Researcher: The target is methionine--tRNA ligase, possibly just one domain of it, and the binder is a nanobody.

Target: MEYVDFQTFSKIDLRVGKIIEAEDVPNSRKLIKVIVDLGPLGKRQILSGIKKWYRPEELVGKTVVVVANLKPKKMANLESQGMILMAEEKEGEKPVFIAPIEPVAPGSKIY

Starting nanobody: EVQLVESGGGLVQAGGSLRLSCVASGITLSTHWNAWYRQPPGNERDWVATILGDWTNYADSVKGRFTVSRDNAKNTLYLQMNSLEPEDTATYYCWDDKADIWGQGTLVTVSS

The predicted pose of the binder on its target:
């Protein structure tokens, strides 16, 4: 693993988002589809491999951290338009959402 | 001074087309998120489209009818609006992420 300079880190566009819709992805063991409000950047469809630990109903309304400029990717015949950051204590254990400690608006920059 | 100026709005009949322009000065648009929003009379501002580089995204209500684009040489953001409906009547605003600024808006009225 090598050091990363600030210029490289600065290429990653991290934003606060709010999950406004969520549903299971049919025929997928791993994926839930969410729609995330990124404020002025608009809405994003994101696929997240959290189905084992989360139900869609509990995701709506959560504040999250999104990689907003991640190259879109096809997953399960859907397009994922970003990535939600997660923390895990141990590999393979329940991933936990990352959010600001205090409320901030969707679309707020993270640095 | 950083400024965004929208133009190209006007009165059009349903089924018609308009192209909106947003000219930026004091800031270069080429590497930032840009968006179009619209505010129907008496309503809140609604998201229409977002662009970064080659990537574009649209609200469901305008998909297939509207196209966002950017001309970096002219420092101008565009919104091509086709198959216009009376429900598209609104003041249209452009937005720039880096400066976090909005233009003054351009009015589009679609008559039946």
């Amino acid at each position: 693993m090598e050091y990363v300079d600030f210029q490289t880190f600065s290429k990653i566009d991290l934003r606060v988002g709010k999950i406004i819709e969520a549903e299971d992805v049919p025929n997928s063991r791993k994926l839930i589809k969410v729609i995330v409000d990124l404020g002025p950047l608009g809405k994003r469809q994101i696929l997240s491999g959290i189905k084992k630990w989360y139900r869609p109903e509990e995701l709506v309304g959560k504040t999250v951290v999104v990689v907003a400029n991640l190259k879109p990717k096809k997953m399960a015949n859907l397009e994922s338009q970003g990535m939600i950051l997660m923390a895990e204590e141990k590999e393979g254990e329940k991933p936990v959402f990352i959010a600001p400690i205090e409320p901030v608006a969707p679309g707020s920059k993270i640095y | 001074e950083v400024q965004l100026v929208e133009s190209g709005g006007g009165l059009v009949q349903a089924g018609g087309s308009l192209r909106l322009s947003c000219v930026a000065s004091g800031i270069t648009l080429s590497t930032h998120w840009n968006a179009w929003y619209r505010q129907p009379p008496g309503n809140e501002r609604d998201w229409v489209a977002t662009i970064l580089g080659d990537w574009t995204n649209y609200a469901d209500s305008v998909k297939g009818r509207f196209t966002v684009s950017r001309d970096n040489a002219k420092n101008t953001l565009y919104l091509q609006m086709n198959s216009l409906e009376p429900e598209d009547t609104a003041t249209y605003y452009c937005w720039d992420d880096k400066a976090d600024i909005w233009g003054q808006g351009t009015l589009v009225t679609v008559s039946s």

Where is the site?

Modeller: It spans the target's strand residues Arg15, Gly39 and Leu41 through Arg44, and its loop residues Asp13, Pro40, Ala68, Asn69, Pro72, Gln81 and Lys109. Numbering runs sequentially along each chain, with no antibody scheme. Every structure and outcome here is computed, not measured.

Researcher: Take the starting nanobody as the current lead, with valine in place of Ala35, aspartate in place of Leu52 and glycine in place of Asp97. Is that a predicted gain, loss or neutral?

Modeller: A large predicted loss, with no reliable binding pose. Asp97, in the binder's CDR3 loop, forms a salt bridge with the target's Arg15, which glycine cannot keep. Ala35 in CDR1 and Leu52 in CDR2 only graze the target's Pro40 and Asn69, respectively.

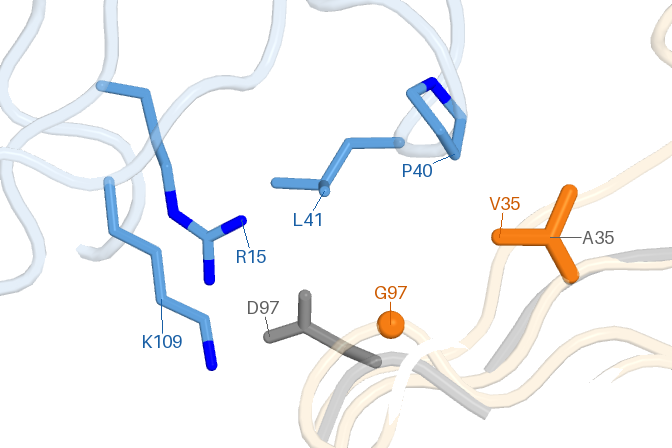
Gly97 and Val35 laid onto the lead's pose near Arg15 and Pro40, with old side chains gray, new ones orange and target residues blue. Here and below, any dashes link polar atoms that lie close in one sampled model; some don't hold up in repeat predictions, and the text doesn't count them.

Researcher: Would a mutant with tyrosine in place of Trp33, glutamate in place of Asp54 and lysine in place of Thr56 outcompete the current lead?

Modeller: No, it would plausibly lose badly, and its placement is uncertain. Trp33 in CDR1 hydrogen-bonds to the target's Asp13 and rests against Leu41, Arg44, Ala68 and Asn69. Tyrosine's smaller ring may not span that patch. The other positions, in CDR2, have no steady contact to lose.

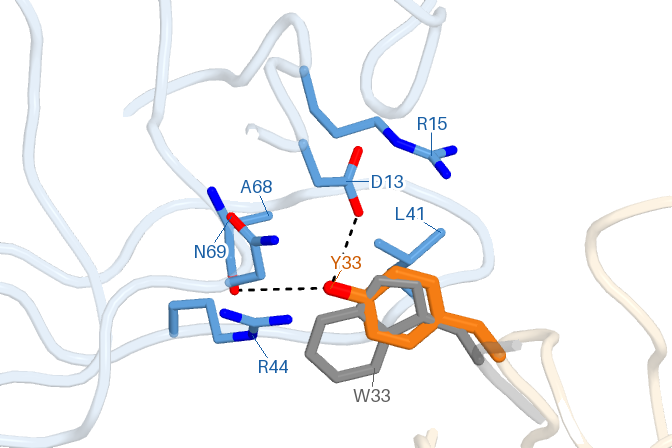
Tyr33 with the target's Asp13, Leu41 and Arg44.

Researcher: Assume histidine in place of Leu52, leucine in place of Asn57 and leucine in place of Trp95. Is binding predicted to drop?

Modeller: Yes, steeply, with no dependable pose. Asn57 in CDR2 hydrogen-bonds to the backbone of the target's Lys43, which a leucine side chain cannot do. Trp95 in CDR3 covers the target's Pro40 and Leu41, and leucine offers less nonpolar surface.

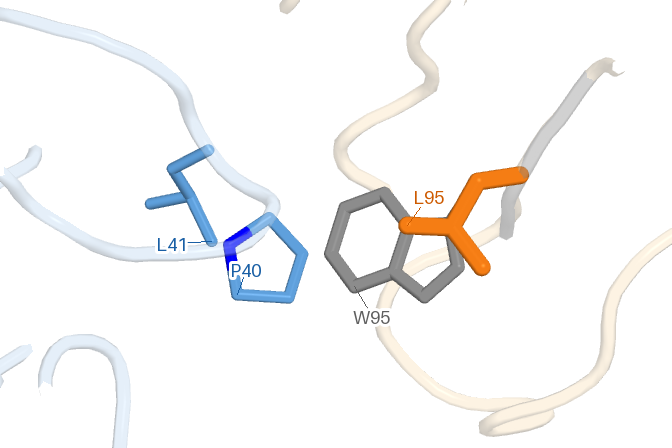
Leu95 on the lead's pose, beside the target's Pro40 and Leu41.

Researcher: What would you anticipate from aspartate in place of Thr50, serine in place of Asn57 and tryptophan in place of Asp97?

Modeller: A large predicted decline, without a settled pose. Thr50 in CDR2 touches the target's Leu41 and hydrogen-bonds to its backbone, so aspartate would put charge against a greasy residue. Serine may fall short of Asn57's reach, and tryptophan forfeits the salt bridge.

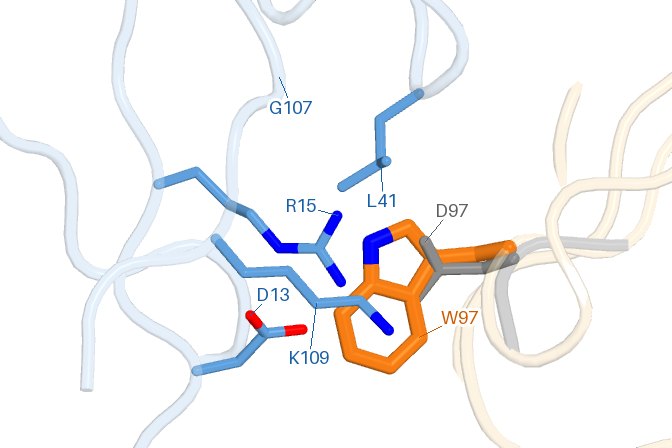
Trp97 on the lead's pose, near the target's Asp13 and Arg15.

Researcher: How would you label leucine in place of Thr50, phenylalanine in place of Asn57 and asparagine in place of Asp97?

Modeller: A heavy predicted loss, with no credible pose. Neither leucine nor phenylalanine has a polar group to hold the target's backbone at Leu41 or Lys43. Asparagine keeps aspartate's shape but lacks its charge.

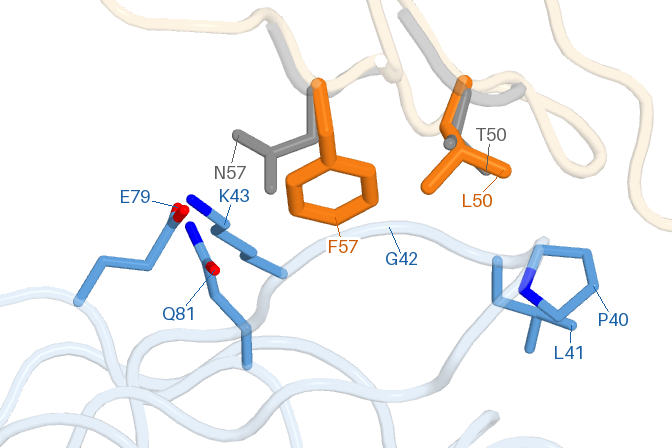
Phe57 and Leu50 on the lead's pose, along the target's Leu41, Gly42 and Lys43.

Researcher: Would leucine in place of Trp33, leucine in place of Ala35 and phenylalanine in place of Asp97 beat the current lead?

Modeller: No, that mutant is predicted to trail far behind and dock unreliably. Leu33 cannot bond to the target's Asp13, nor Phe97 pair with Arg15. Greasy side chains probably suit this charged corner poorly.

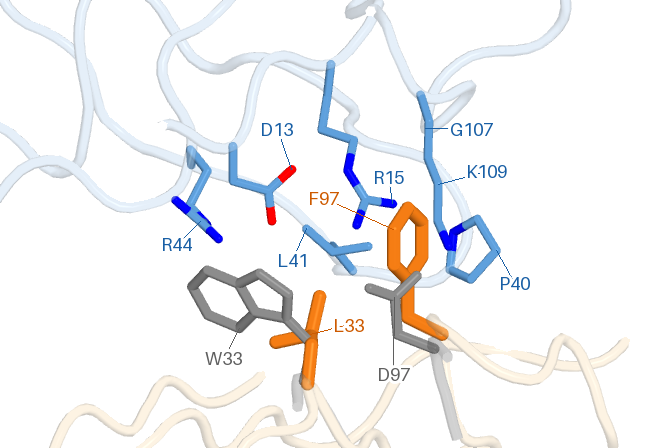
Leu33 and Phe97 on the lead's pose, near the target's Asp13, Arg15 and Leu41.

Researcher: With valine in place of Ala35, phenylalanine in place of Leu52 and threonine in place of Asp97, is binding predicted to fall?

Modeller: Yes, sharply, and the pose is unresolved. Larger side chains replace light contacts with the target's Pro40 and Asn69, but may not fit. Threonine also removes the charge facing Arg15, so the cause is ambiguous.

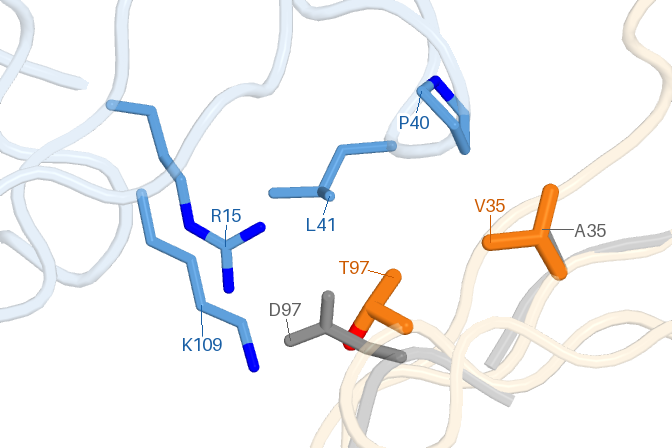
Thr97 and Val35 on the lead's pose, near the target's Arg15 and Pro40.

Researcher: What do you expect from serine in place of Ala35, isoleucine in place of Thr50 and asparagine in place of Asp97?

Modeller: A severe predicted decline, with no trustworthy pose. Isoleucine branches like threonine but lacks the hydroxyl for the target's Leu41 backbone. Serine adds polarity beside Pro40, and the salt bridge goes too.

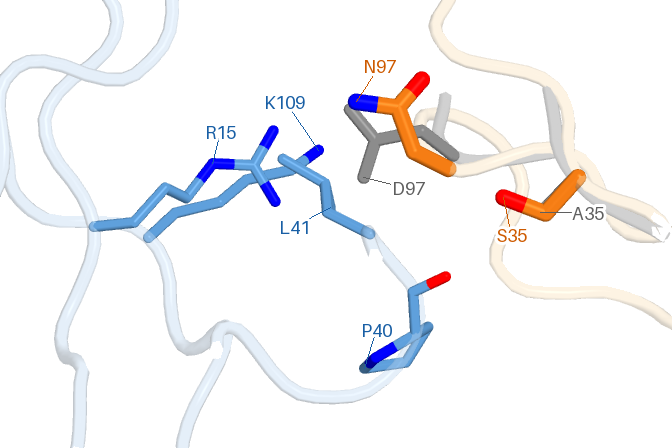
Asn97 and Ser35 on the lead's pose, near the target's Arg15 and Pro40.

Researcher: Gain, loss or neutral for serine in place of Thr28, glutamine in place of Asn34 and phenylalanine in place of Trp55?

Modeller: A predicted gain, so this becomes the current lead. In CDR2, Phe55 lies against the target's Arg44, Pro72 and Gln81, as tryptophan does, and the binder's Asn57 now also hydrogen-bonds to Gln81. The smaller ring may fit more comfortably. Positions 28 and 34 in CDR1 have no steady contact before or after, but could act indirectly, so no single mutation earns the credit.

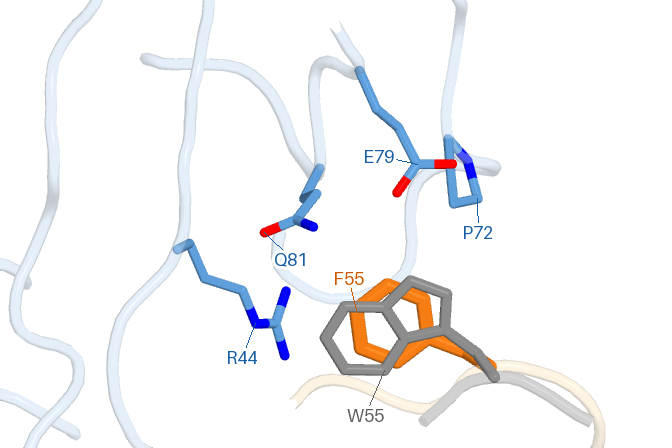
Phe55 with the target's Arg44, Pro72 and Gln81.

Researcher: Would tyrosine in place of Phe55, arginine in place of Asn57 and tyrosine in place of Trp95 outcompete the current lead?

Modeller: No, it would plausibly lose by far, and its pose is doubtful. Arginine replaces a short hydrogen-bonding amide with a long positive chain near the target's Lys43 and Arg44, inviting repulsion. The tyrosines bring hydroxyls to contacts involving the target's nonpolar Pro72 and Pro40.

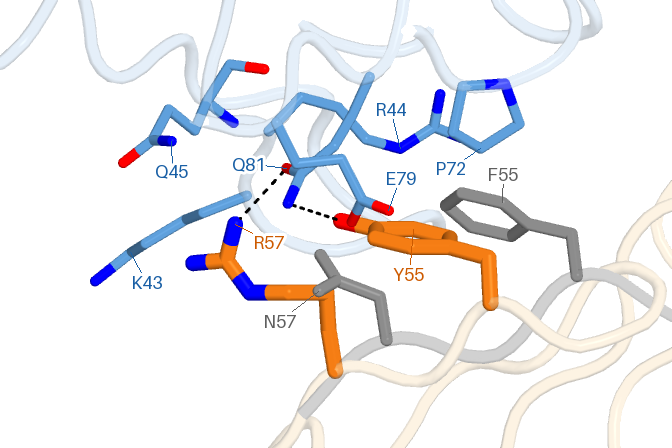
Tyr55 and Arg57 with the target's Lys43, Arg44, Pro72 and Gln81.

Researcher: Assume lysine in place of Leu52, aspartate in place of Gly53 and glycine in place of Ala99. Is binding predicted to drop?

Modeller: No, it's predicted to rise, making this the current lead. Leu52 skims the target's Asn69, whereas Lys52 skims Asp13, where opposite charges may help. Position 53 in CDR2 and position 99 in CDR3 make no steady contact either way. Such slight contact changes don't fully explain the gain.

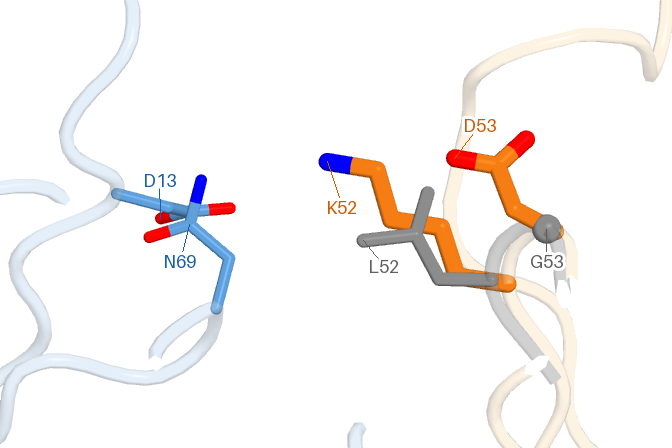
Lys52 and Asp53 with the target's Asp13 and Asn69.

Researcher: What would you anticipate from tyrosine in place of Trp33, proline in place of Thr50 and leucine in place of Asp97?

Modeller: A steep predicted decline, with no convincing pose. Proline removes the hydroxyl that can bond to the target's Leu41 backbone and may distort the binder's strand. The broad ring by Asp13 and the charge facing Arg15 go as well.

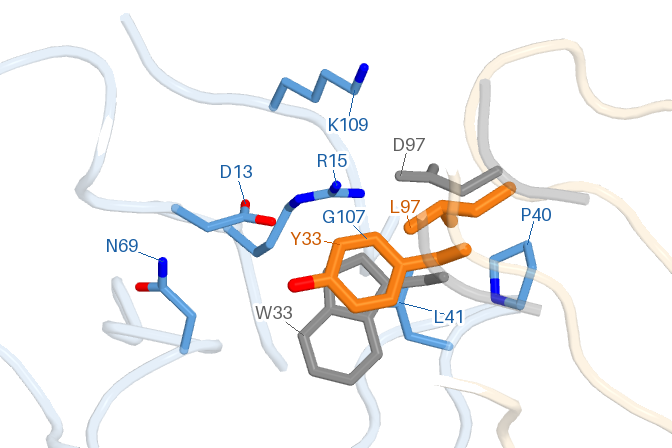
Tyr33 and Leu97 on the lead's pose, near the target's Asp13, Arg15 and Leu41.

Researcher: What label fits lysine in place of Thr50, tryptophan in place of Asn57 and phenylalanine in place of Trp95?

Modeller: A large predicted loss, with uncertain docking. Thr50 and Asn57 are compact enough to bond along the target's backbone, and these replacements probably crowd it. Phenylalanine also offers less cover for the target's Pro40 and Leu41.

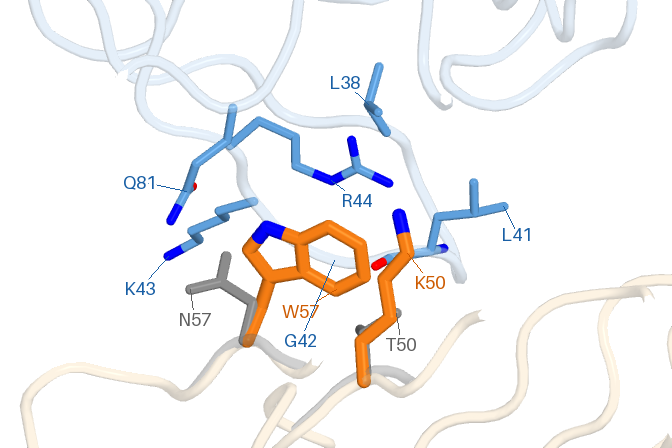
Trp57 and Lys50 on the lead's pose, beside the target's Leu41, Lys43 and Gln81.

Researcher: Would tyrosine in place of Trp33, alanine in place of Trp95 and asparagine in place of Asp97 outdo the current lead?

Modeller: No, it is predicted to fare far worse, with no firm pose. Both tryptophans touch the target's Leu41, so shrinking them together probably leaves it exposed, while asparagine gives up the salt bridge.

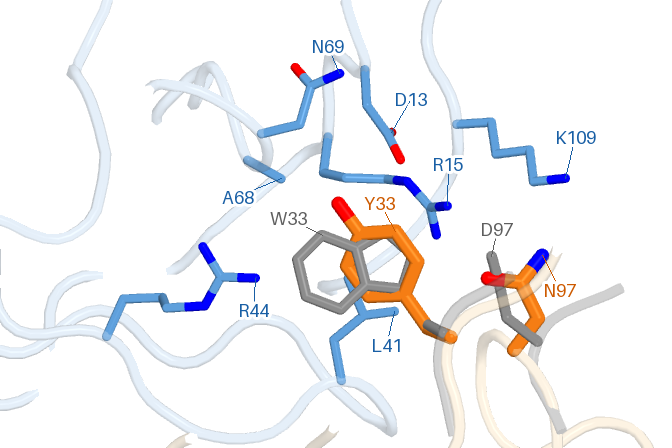
Tyr33 and Asn97 on the lead's pose, near the target's Asp13, Arg15 and Leu41.

Researcher: Given isoleucine in place of Ala35, leucine in place of Thr50 and isoleucine in place of Phe55, is binding predicted to weaken?

Modeller: Yes, greatly, and no pose stands out. Ile55 lacks a flat face for the target's Arg44 and Pro72, Leu50 cannot keep the backbone hydrogen bond, and Ile35 may crowd the target's Pro40.

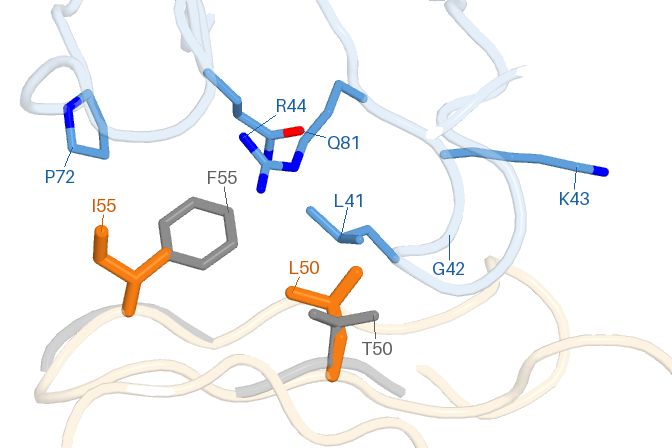
Ile55 and Leu50 on the lead's pose, near the target's Leu41, Arg44 and Pro72.

Researcher: What do you expect from serine in place of Phe55, tyrosine in place of Trp95 and glutamate in place of Asp97?

Modeller: A major predicted decline, without a reliable pose. Glutamate keeps the charge that pairs with the target's Arg15, so charge alone is evidently not enough here. Its extra length could matter, but so could losing the ring by the target's Pro72 or shrinking the one over Pro40.

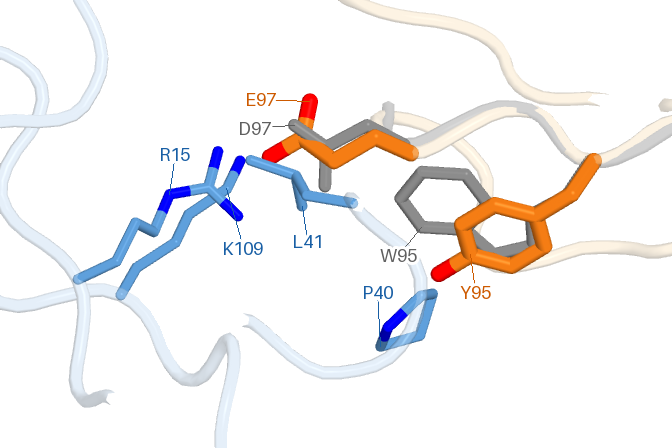
Glu97 and Tyr95 on the lead's pose, near the target's Arg15, Pro40 and Leu41.

Researcher: Gain, loss or neutral for asparagine in place of Thr31, serine in place of Lys52 and tryptophan in place of Phe55?

Modeller: A large predicted loss, though the complex still has a defined pose. Trp55 meets the same target residues as phenylalanine, but the binder's Trp33 loses contact with the target's Arg44, perhaps because the bigger ring shifts the fit. Ser52 loses the light touch on the target's Asp13, and position 31 in CDR1 makes no steady contact either way.

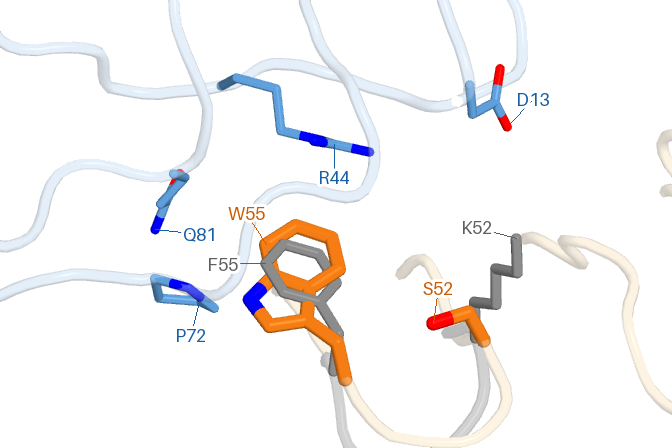
Trp55 and Ser52 with the target's Asp13, Arg44, Pro72 and Gln81.

Researcher: Would leucine in place of Trp33, tyrosine in place of Asn57 and isoleucine in place of Trp95 outcompete the current lead?

Modeller: No, it would plausibly lose heavily, and its placement is unclear. The aliphatic replacements offer less surface around the target's Leu41, and tyrosine is probably too long to copy asparagine's bonds to Lys43 and Gln81.

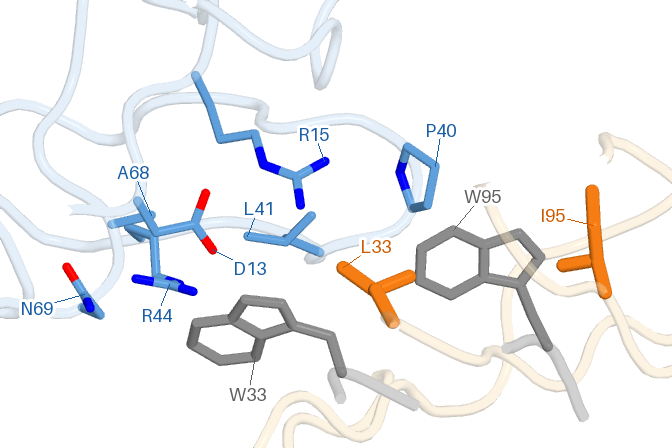
Leu33 and Ile95 with the target's Asp13, Pro40 and Leu41.

Researcher: Assume tyrosine in place of Trp33, asparagine in place of Gln34 and tryptophan in place of Phe55. Is binding predicted to drop?

Modeller: Yes, by a lot, with no dependable pose. Asn34 and Trp55 both allow a pose in the starting nanobody, so suspicion falls on Tyr33 disturbing the contacts around the target's Asp13 and Leu41. That remains an inference.

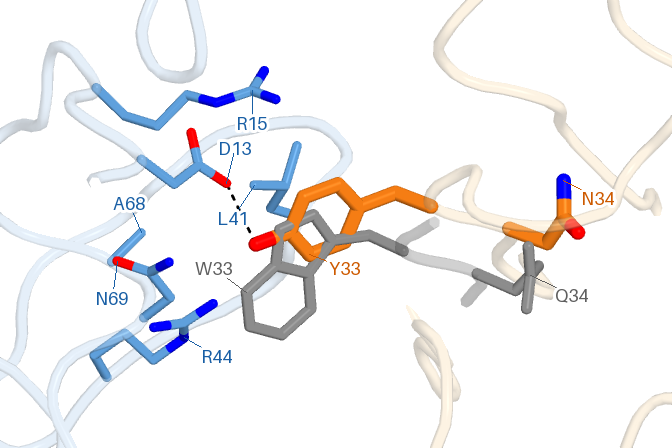
Tyr33 and Asn34 with the target's Asp13, Leu41 and Arg44.

Researcher: Which design comes out best?

Modeller: The one carrying Ser28, Gln34, Lys52, Asp53, Phe55 and Gly99. It is predicted to bind far better than the start, although its modelled interface is only moderately confident.

Final nanobody: EVQLVESGGGLVQAGGSLRLSCVASGISLSTHWQAWYRQPPGNERDWVATIKDDFTNYADSVKGRFTVSRDNAKNTLYLQMNSLEPEDTATYYCWDDKGDIWGQGTLVTVSS

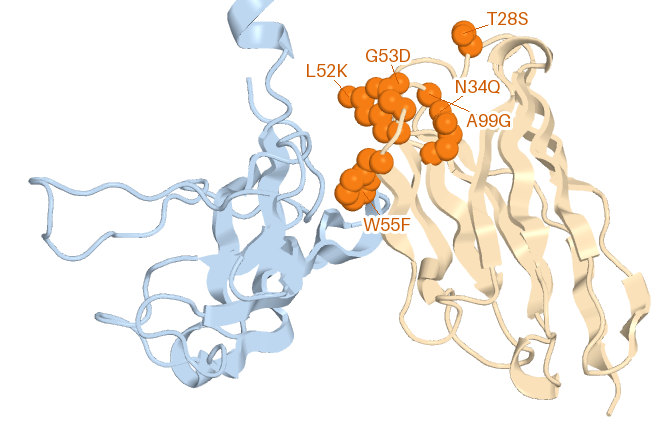
The final complex, with the target pale blue, the binder pale orange and side chains that differ from the start as orange spheres.

Researcher: What does this target want from a binder?

Modeller: The predictions favor broad rings around the target's Pro40 and Leu41, supplied by the binder's Trp33 and Trp95, with Trp33 also bonding to the target's Asp13. They favor compact polar side chains, Thr50 and Asn57, along the target's backbone, and Asp97 opposite its Arg15. The binder's framework residues Tyr37 and Trp47, unchanged throughout, meet the target's Gly39 through Lys43.

At the rim, the best design has Phe55 against the target's Arg44, Pro72 and Gln81, and Lys52 near its Asp13. The predictions argue against shrinking Trp33 or Trp95, enlarging Ala35, putting bulk or charge at 50 or 57, or removing the charge at 97. Because the mutations always come in groups, each of these preferences is inferred from combinations.